Designing a minibinder against phosphoribosyl-ATP pyrophosphatase

The target is phosphoribosyl-ATP pyrophosphatase from Cupriavidus metallidurans: MSDNLSQADILARVAATLESRKPENGGDPEKSYVAKLFKKGDDAILKKIGEEATETVMAAKDARAADLADEAVSKVVYEVADLWFHTMVLLARIGRTPEDVVNELARREGLSGLVEKASRKE

The starting binder is a 63-residue miniprotein: MTLQEKIDQAEARADDLGRQHLRLVAIHIASGSPESRAELARVAKLHSAAMDRYIDLKELANQ

In silico complex, binder last:
Amino acid sequence: MSDNLSQADILARVAATLESRKPENGGDPEKSYVAKLFKKGDDAILKKIGEEATETVMAAKDARAADLADEAVSKVVYEVADLWFHTMVLLARIGRTPEDVVNELARREGLSGLVEKASRKE
Amino acid sequence: MTLQEKIDQAEARADDLGRQHLRLVAIHIASGSPESRAELARVAKLHSAAMDRYIDLKELANQ
């Protein structure tokens, strides 16, 4: 069973959480991994994006070697989620959100009107 | 050695390891071998440590 509204809510929640971890919004580097990344600066975030990309490559090759066994495929999903997460941290640093990325993908698919209508949904 | 010279040296080392890391990504994509996987993991860890050193020095310079 799929709930597209719930999935959009998850991305919006992640974006809101990341925003709350900024130092200007009271993020505490001693209690929050994300707040610590913001304190260390942009290069720390960029480092994590590169690392998670490598982890994704290794996980994908592992999964193929395992003939896409469920456990190995789940690890790919785990690493892709980590990669997405850290790109969202980067987006937050430059005043953007996952919605901006979704809009760009929709533009490439010729769906910008449909995505715009969905994002207006109450 | 001055703090700026330490920063420059750390940057150069991180940059060199970054190029090695990127090269090994391509090698492992092509081969998928246990050997290329192990070497990629090793160099990725070295690159990460070199970046940490660079970042820490830059943070110190901003205090």

The site is a helical surface running from the target's Lys39 to Asp62. It is rich in charged residues, with Thr54, Val57 and Met58 forming an uncharged patch among them. Every structure here is computed, and each binding outcome is a prediction drawn from those models rather than a measurement.

The binder approaches with two helices. From the first, His21 hydrogen bonds to the target's Thr54, while His28 and Ile29 meet its Lys61. The second helix makes salt bridges from Arg37, Asp52 and Asp56 to the target's Asp62, Lys47 and Lys40, respectively, with Leu40, Ser48, Met51 and Ile55 adding contacts between them. Each design is made from, and compared with, the current lead, which at first is the starting binder.

The first design, Y54F/D56Y, gives a predicted loss and is set aside. The binder's Tyr54 only grazes the target's Asp43, whereas its Asp56 pairs with the target's Lys40. The variant cannot be placed reliably on the target. Removing the charge needed for that salt bridge is a plausible cause, though the two mutations are not tested separately.

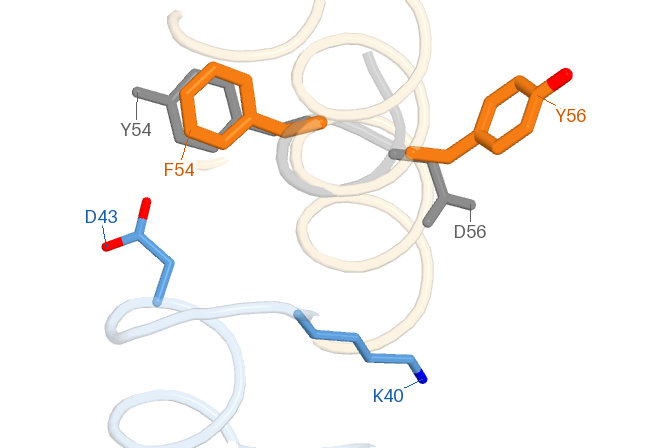
Y54F/D56Y near the target's Lys40 and Asp43, with old side chains in gray, new ones in orange and target residues in blue. Dashes in these pictures mark polar contacts in a single prediction; the discussion ignores those that don't recur across predictions.

A44F brings a predicted gain. In the binder's second helix, Ala44 hardly reaches the target's Thr54, but phenylalanine lies against Glu51, Thr54 and Glu55. The ring probably fills unused space, covering the threonine and the nonpolar stems of the glutamates. Elsewhere, the binder's Ile29 picks up the target's Val57, Ile55 picks up Lys47, and Arg37 shifts its packing from Asp62 to Met58 while keeping its salt bridge. This design becomes the current lead.

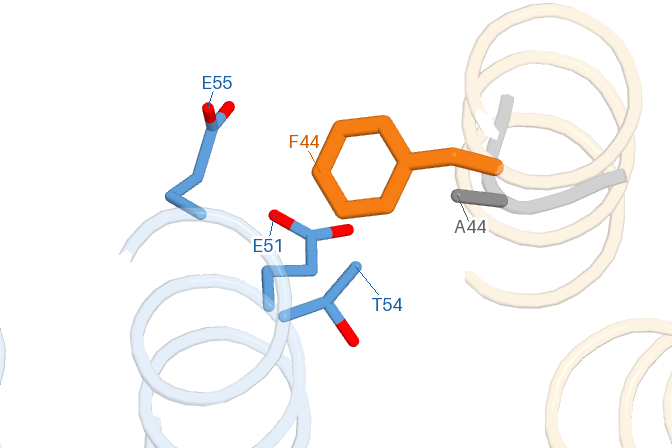
A44F beside the target's Glu51, Thr54 and Glu55.

With E59K, the result is a predicted loss. Glu59, late in the binder's second helix, brushes the target's Lys39 and Lys40, and the new lysine hydrogen bonds to the backbone of Lys39. Placing a positive charge beside two lysines may cost more than that bond returns, so Glu59 stays.

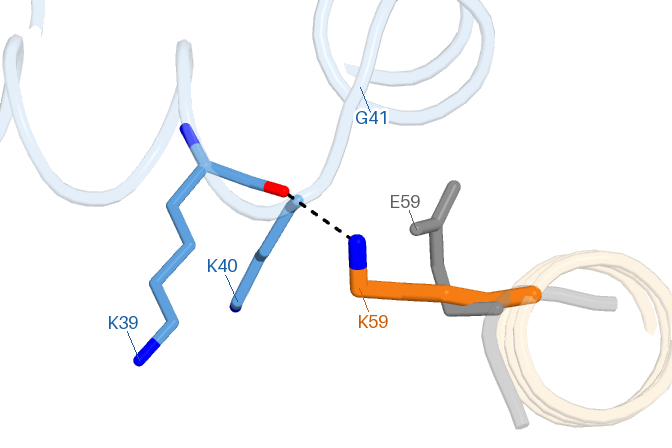
E59K with the target's Lys39, Lys40 and Gly41.

F44Y/D52Q produces a large predicted loss and is dropped. In the current lead, Phe44 covers the target's Glu51, Thr54 and Glu55, and Asp52 pairs with its Lys47. The variant adds a hydroxyl to the ring and neutralizes the aspartate, and no dependable binding arrangement emerges. Either mutation could contribute.

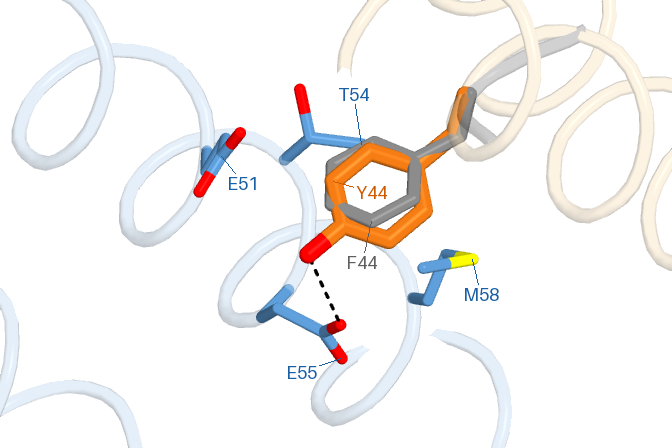
F44Y among the target's Glu51, Thr54, Glu55 and Met58.

For R37N/F44R, the predicted loss is also large, and the current lead stands. The binder's Arg37 lies along the target's Met58 and pairs with Asp62, roles for which asparagine is probably too short and lacks the charge. Arginine at binder position 44 might seem suited to the nearby target glutamates, but it gives up the phenyl ring. With the variant's position uncertain, neither effect can be checked.

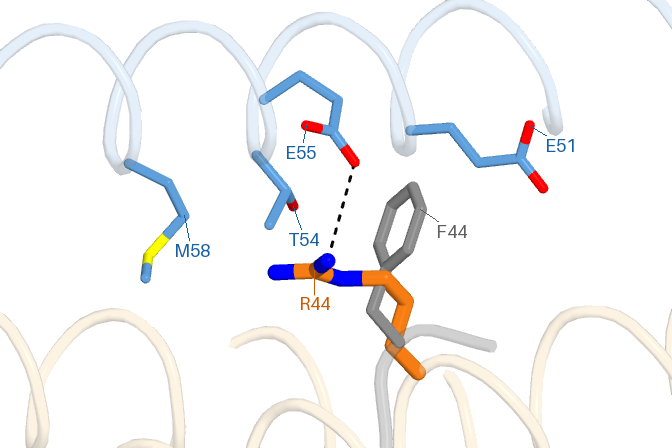
F44R near the target's Glu51, Thr54, Glu55 and Met58.

L40T on its own leads to a predicted loss. The binder's Leu40 spans the target's Thr54 and Met58, while the shorter threonine reaches only Met58. The binder's Arg37 regains its packing against Asp62, but that does not compensate. Leucine's length and nonpolar surface appear to suit this patch, and it is retained.

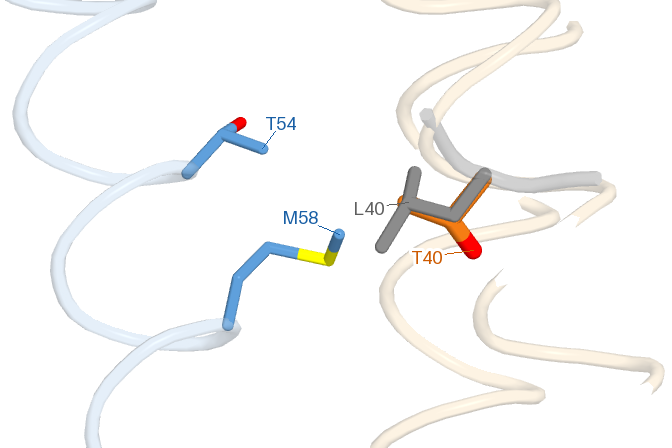
L40T facing the target's Thr54 and Met58.

A large predicted loss follows R37A/S48H, so neither mutation is kept. Alanine removes the binder arginine's reach to the target's Met58 and Asp62. Histidine replaces the small Ser48, which hydrogen bonds to the target's Lys47 and Glu51, and may crowd that spot. The model offers no convincing complex from which to separate these possibilities.

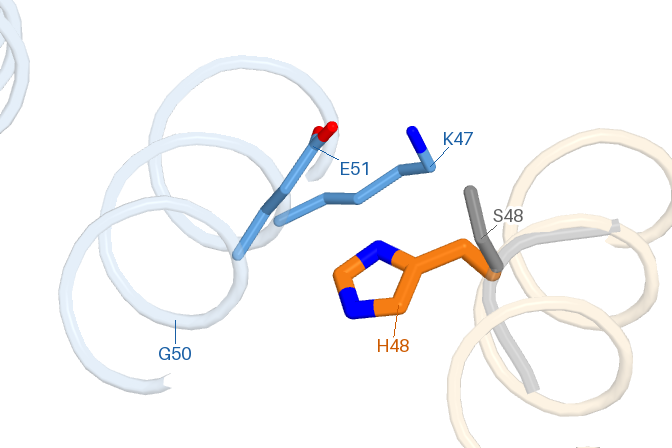
S48H beside the target's Lys47, Gly50 and Glu51.

M51Q/I55D comes out as a large predicted loss and is discarded. The binder's Met51 rests against the target's Lys47, and its Ile55 against Asp43, Ala44 and Lys47. Both become polar, and the variant finds no well-defined placement. A likely reading is that this stretch favors nonpolar cover for the lysine's carbon chain, and that an aspartate beside the target's Asp43 adds repulsion.

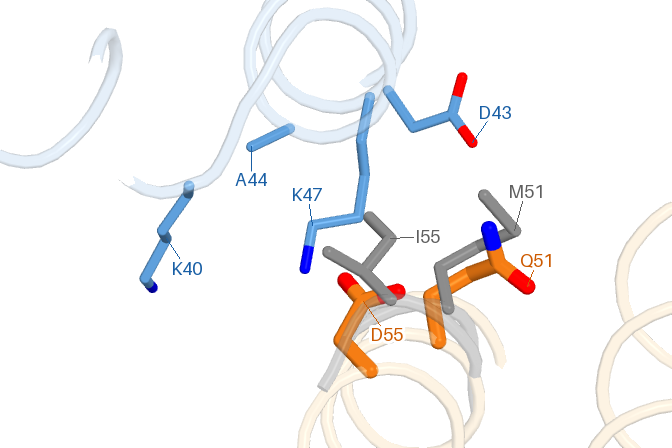
M51Q/I55D with the target's Lys40, Asp43, Ala44 and Lys47.

The design D52A/E59R shows a predicted loss, leaving the current lead in place. The binder's Ala52 makes only slight contact with the target's Lys47, where aspartate formed a salt bridge. Its Arg59 merely skims the target's Lys40. The pair removes two negative charges and adds a positive one opposite a lysine-rich surface, so poorer charge matching is a reasonable explanation.

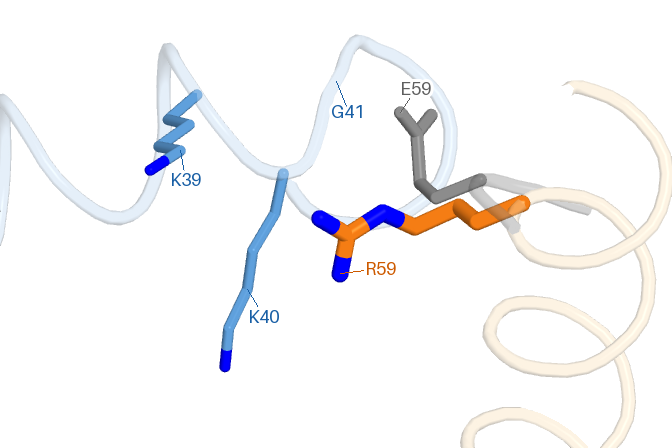
E59R near the target's Lys39, Lys40 and Gly41.

Combining two aromatic mutations in L40F/F44Y gives a large predicted loss, and both are left behind. The binder's Leu40 and Phe44 sit a helical turn apart and share the target's Thr54. Enlarging both may overfill that space, although the complex is too uncertain to show a clash.

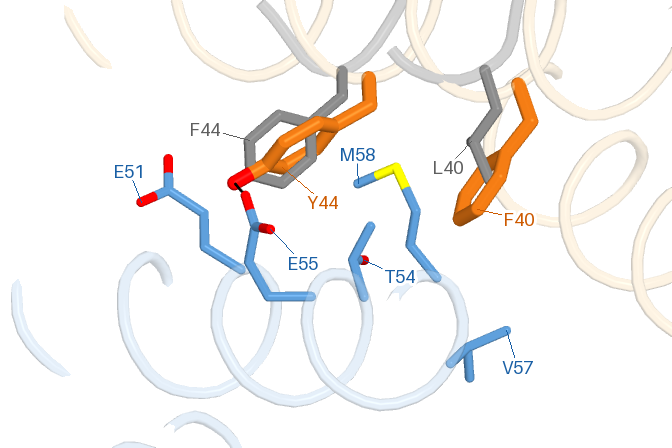
L40F/F44Y with the target's Glu51, Thr54, Glu55, Val57 and Met58.

I29F/R37Y likewise registers a large predicted loss and goes no further. Ile29, in the binder's first helix, touches the target's Val57 and hydrogen bonds to Lys61 through its backbone. A ring may fit poorly there, and tyrosine cannot reproduce the salt bridge from the binder's Arg37 to the target's Asp62. No trustworthy placement is found to distinguish the two.

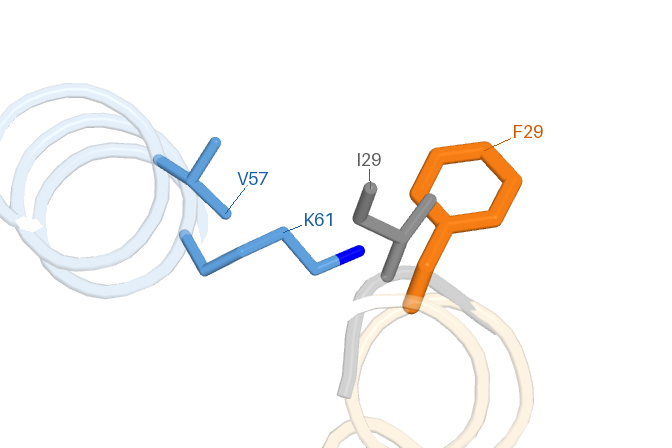
I29F near the target's Val57 and Lys61, with the variant laid onto the earlier design's pose.

The single mutation L40E causes a large predicted loss, so leucine stays. The binder's contact with the target's Thr54 and Met58 is now asked of a charged side chain, and the model no longer settles on a complex. Burying a carboxylate against this uncharged patch is probably costly, which would explain why glutamate fares worse than threonine.

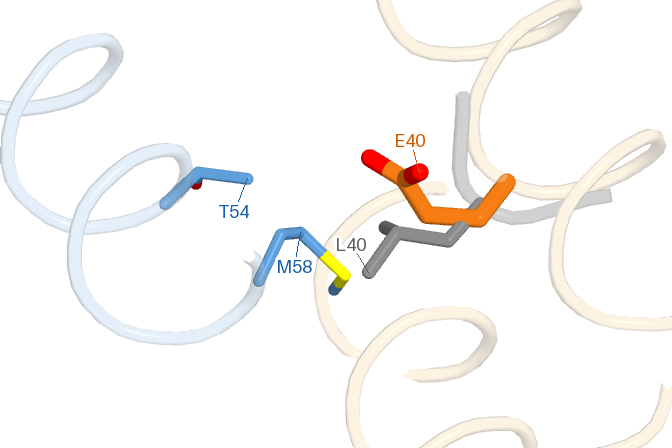
L40E facing the target's Thr54 and Met58.

I29S/F44Y yields a predicted loss and is not adopted. The binder's Ser29 keeps the backbone hydrogen bond to the target's Lys61 but gives up Val57. Its Tyr44 keeps the ring's contacts and adds a hydrogen bond to the target's Glu55, so tyrosine can be accommodated here. The binder's Lys58 also pairs with the target's Asp43, while Arg37 shifts its packing from Met58 to Asp62. The new polar contacts apparently fail to repay the nonpolar ones given up.

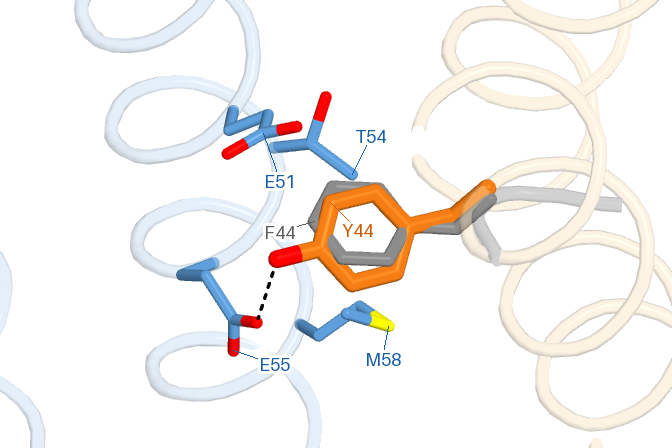
F44Y beside the target's Glu51, Thr54, Glu55 and Met58.

L24A/E59Y delivers a predicted gain. Binder position 24, in the first helix, has no consistent target contact with either side chain. Tyr59 leans against the target's Lys39, which glutamate only brushed, and Phe44 extends to the target's Met58. An uncharged ring can cover a lysine's carbon chain without repelling it, although L24A may share the credit. Both mutations join A44F in the current lead.

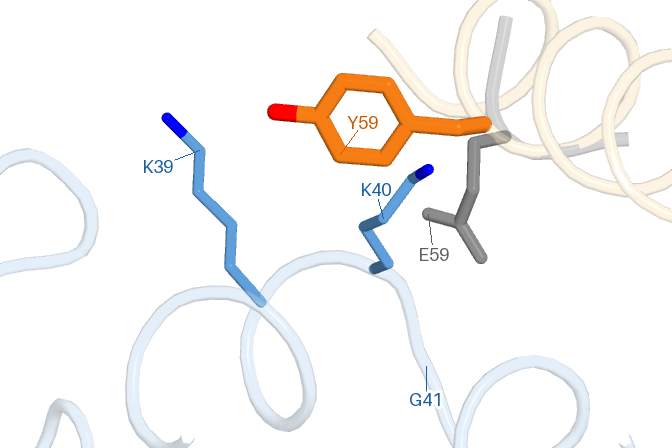
E59Y with the target's Lys39, Lys40 and Gly41.

Q9E/L22N scores as a predicted gain and is carried into the current lead. Neither binder position makes steady contact with the target before or after, so the contacts do not explain the result. An effect on the binder's own surface or overall charge is possible.

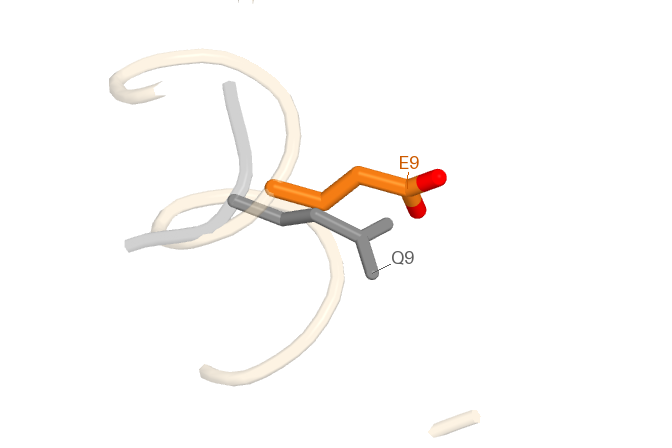
Q9E, with no target residue close enough to be drawn.

With I29Y/G32E comes a large predicted loss, and the current lead is unchanged. Tyrosine replaces the binder isoleucine that meets the target's Val57, and glutamate replaces a loop glycine that just reaches its Lys61. The variant has no reliable placement. The ring may be too bulky, or the loop may need glycine's flexibility.

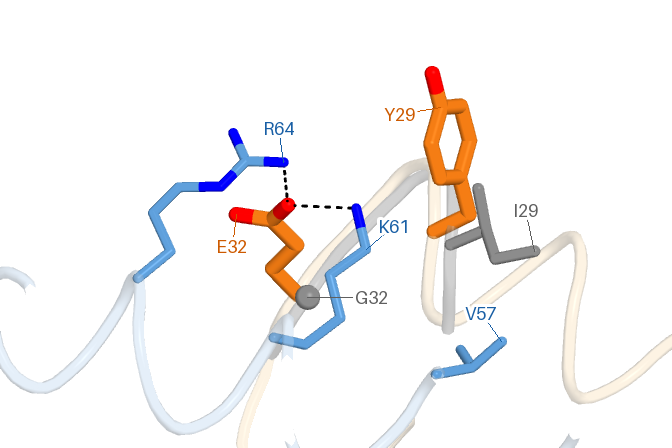
I29Y/G32E near the target's Val57, Lys61 and Arg64.

The best design overall carries Q9E/L22N/L24A/A44F/E59Y and shows a large predicted gain over the start, with a confidently modelled interface. Its sequence is: MTLQEKIDEAEARADDLGRQHNRAVAIHIASGSPESRAELARVFKLHSAAMDRYIDLKYLANQ

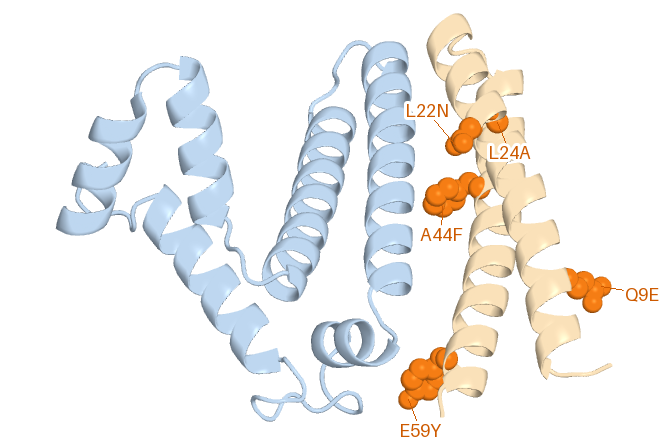
The final complex, with the target in pale blue, the binder in pale orange and side chains that differ from the start as orange spheres.

For this target, the predictions favor a nonpolar core with matched charges on either side. The clearest evidence, from single mutations, supports phenylalanine at binder position 44, against the target's Glu51, Thr54 and Glu55, and leucine at position 40, against its Thr54 and Met58. Paired mutations suggest keeping the binder's Ile29 against the target's Val57, Met51 and Ile55 along Lys47, and the small Ser48 bonded to Lys47 and Glu51. They also support the salt bridges from the binder's Arg37, Asp52 and Asp56 to the target's Asp62, Lys47 and Lys40. The binder's His21 and His28 keep their contacts with the target's Thr54 and Lys61 but are untested. Tyrosine at binder position 59 is a tentative preference, since its contact with the target's Lys39 does not persist in the final model.

The predictions disfavor a polar or charged residue at binder position 40 and a positive charge at position 59. Less certainly, they argue against rings at position 29, against neutralizing the salt bridges, and against trading nonpolar contact for an extra hydrogen bond.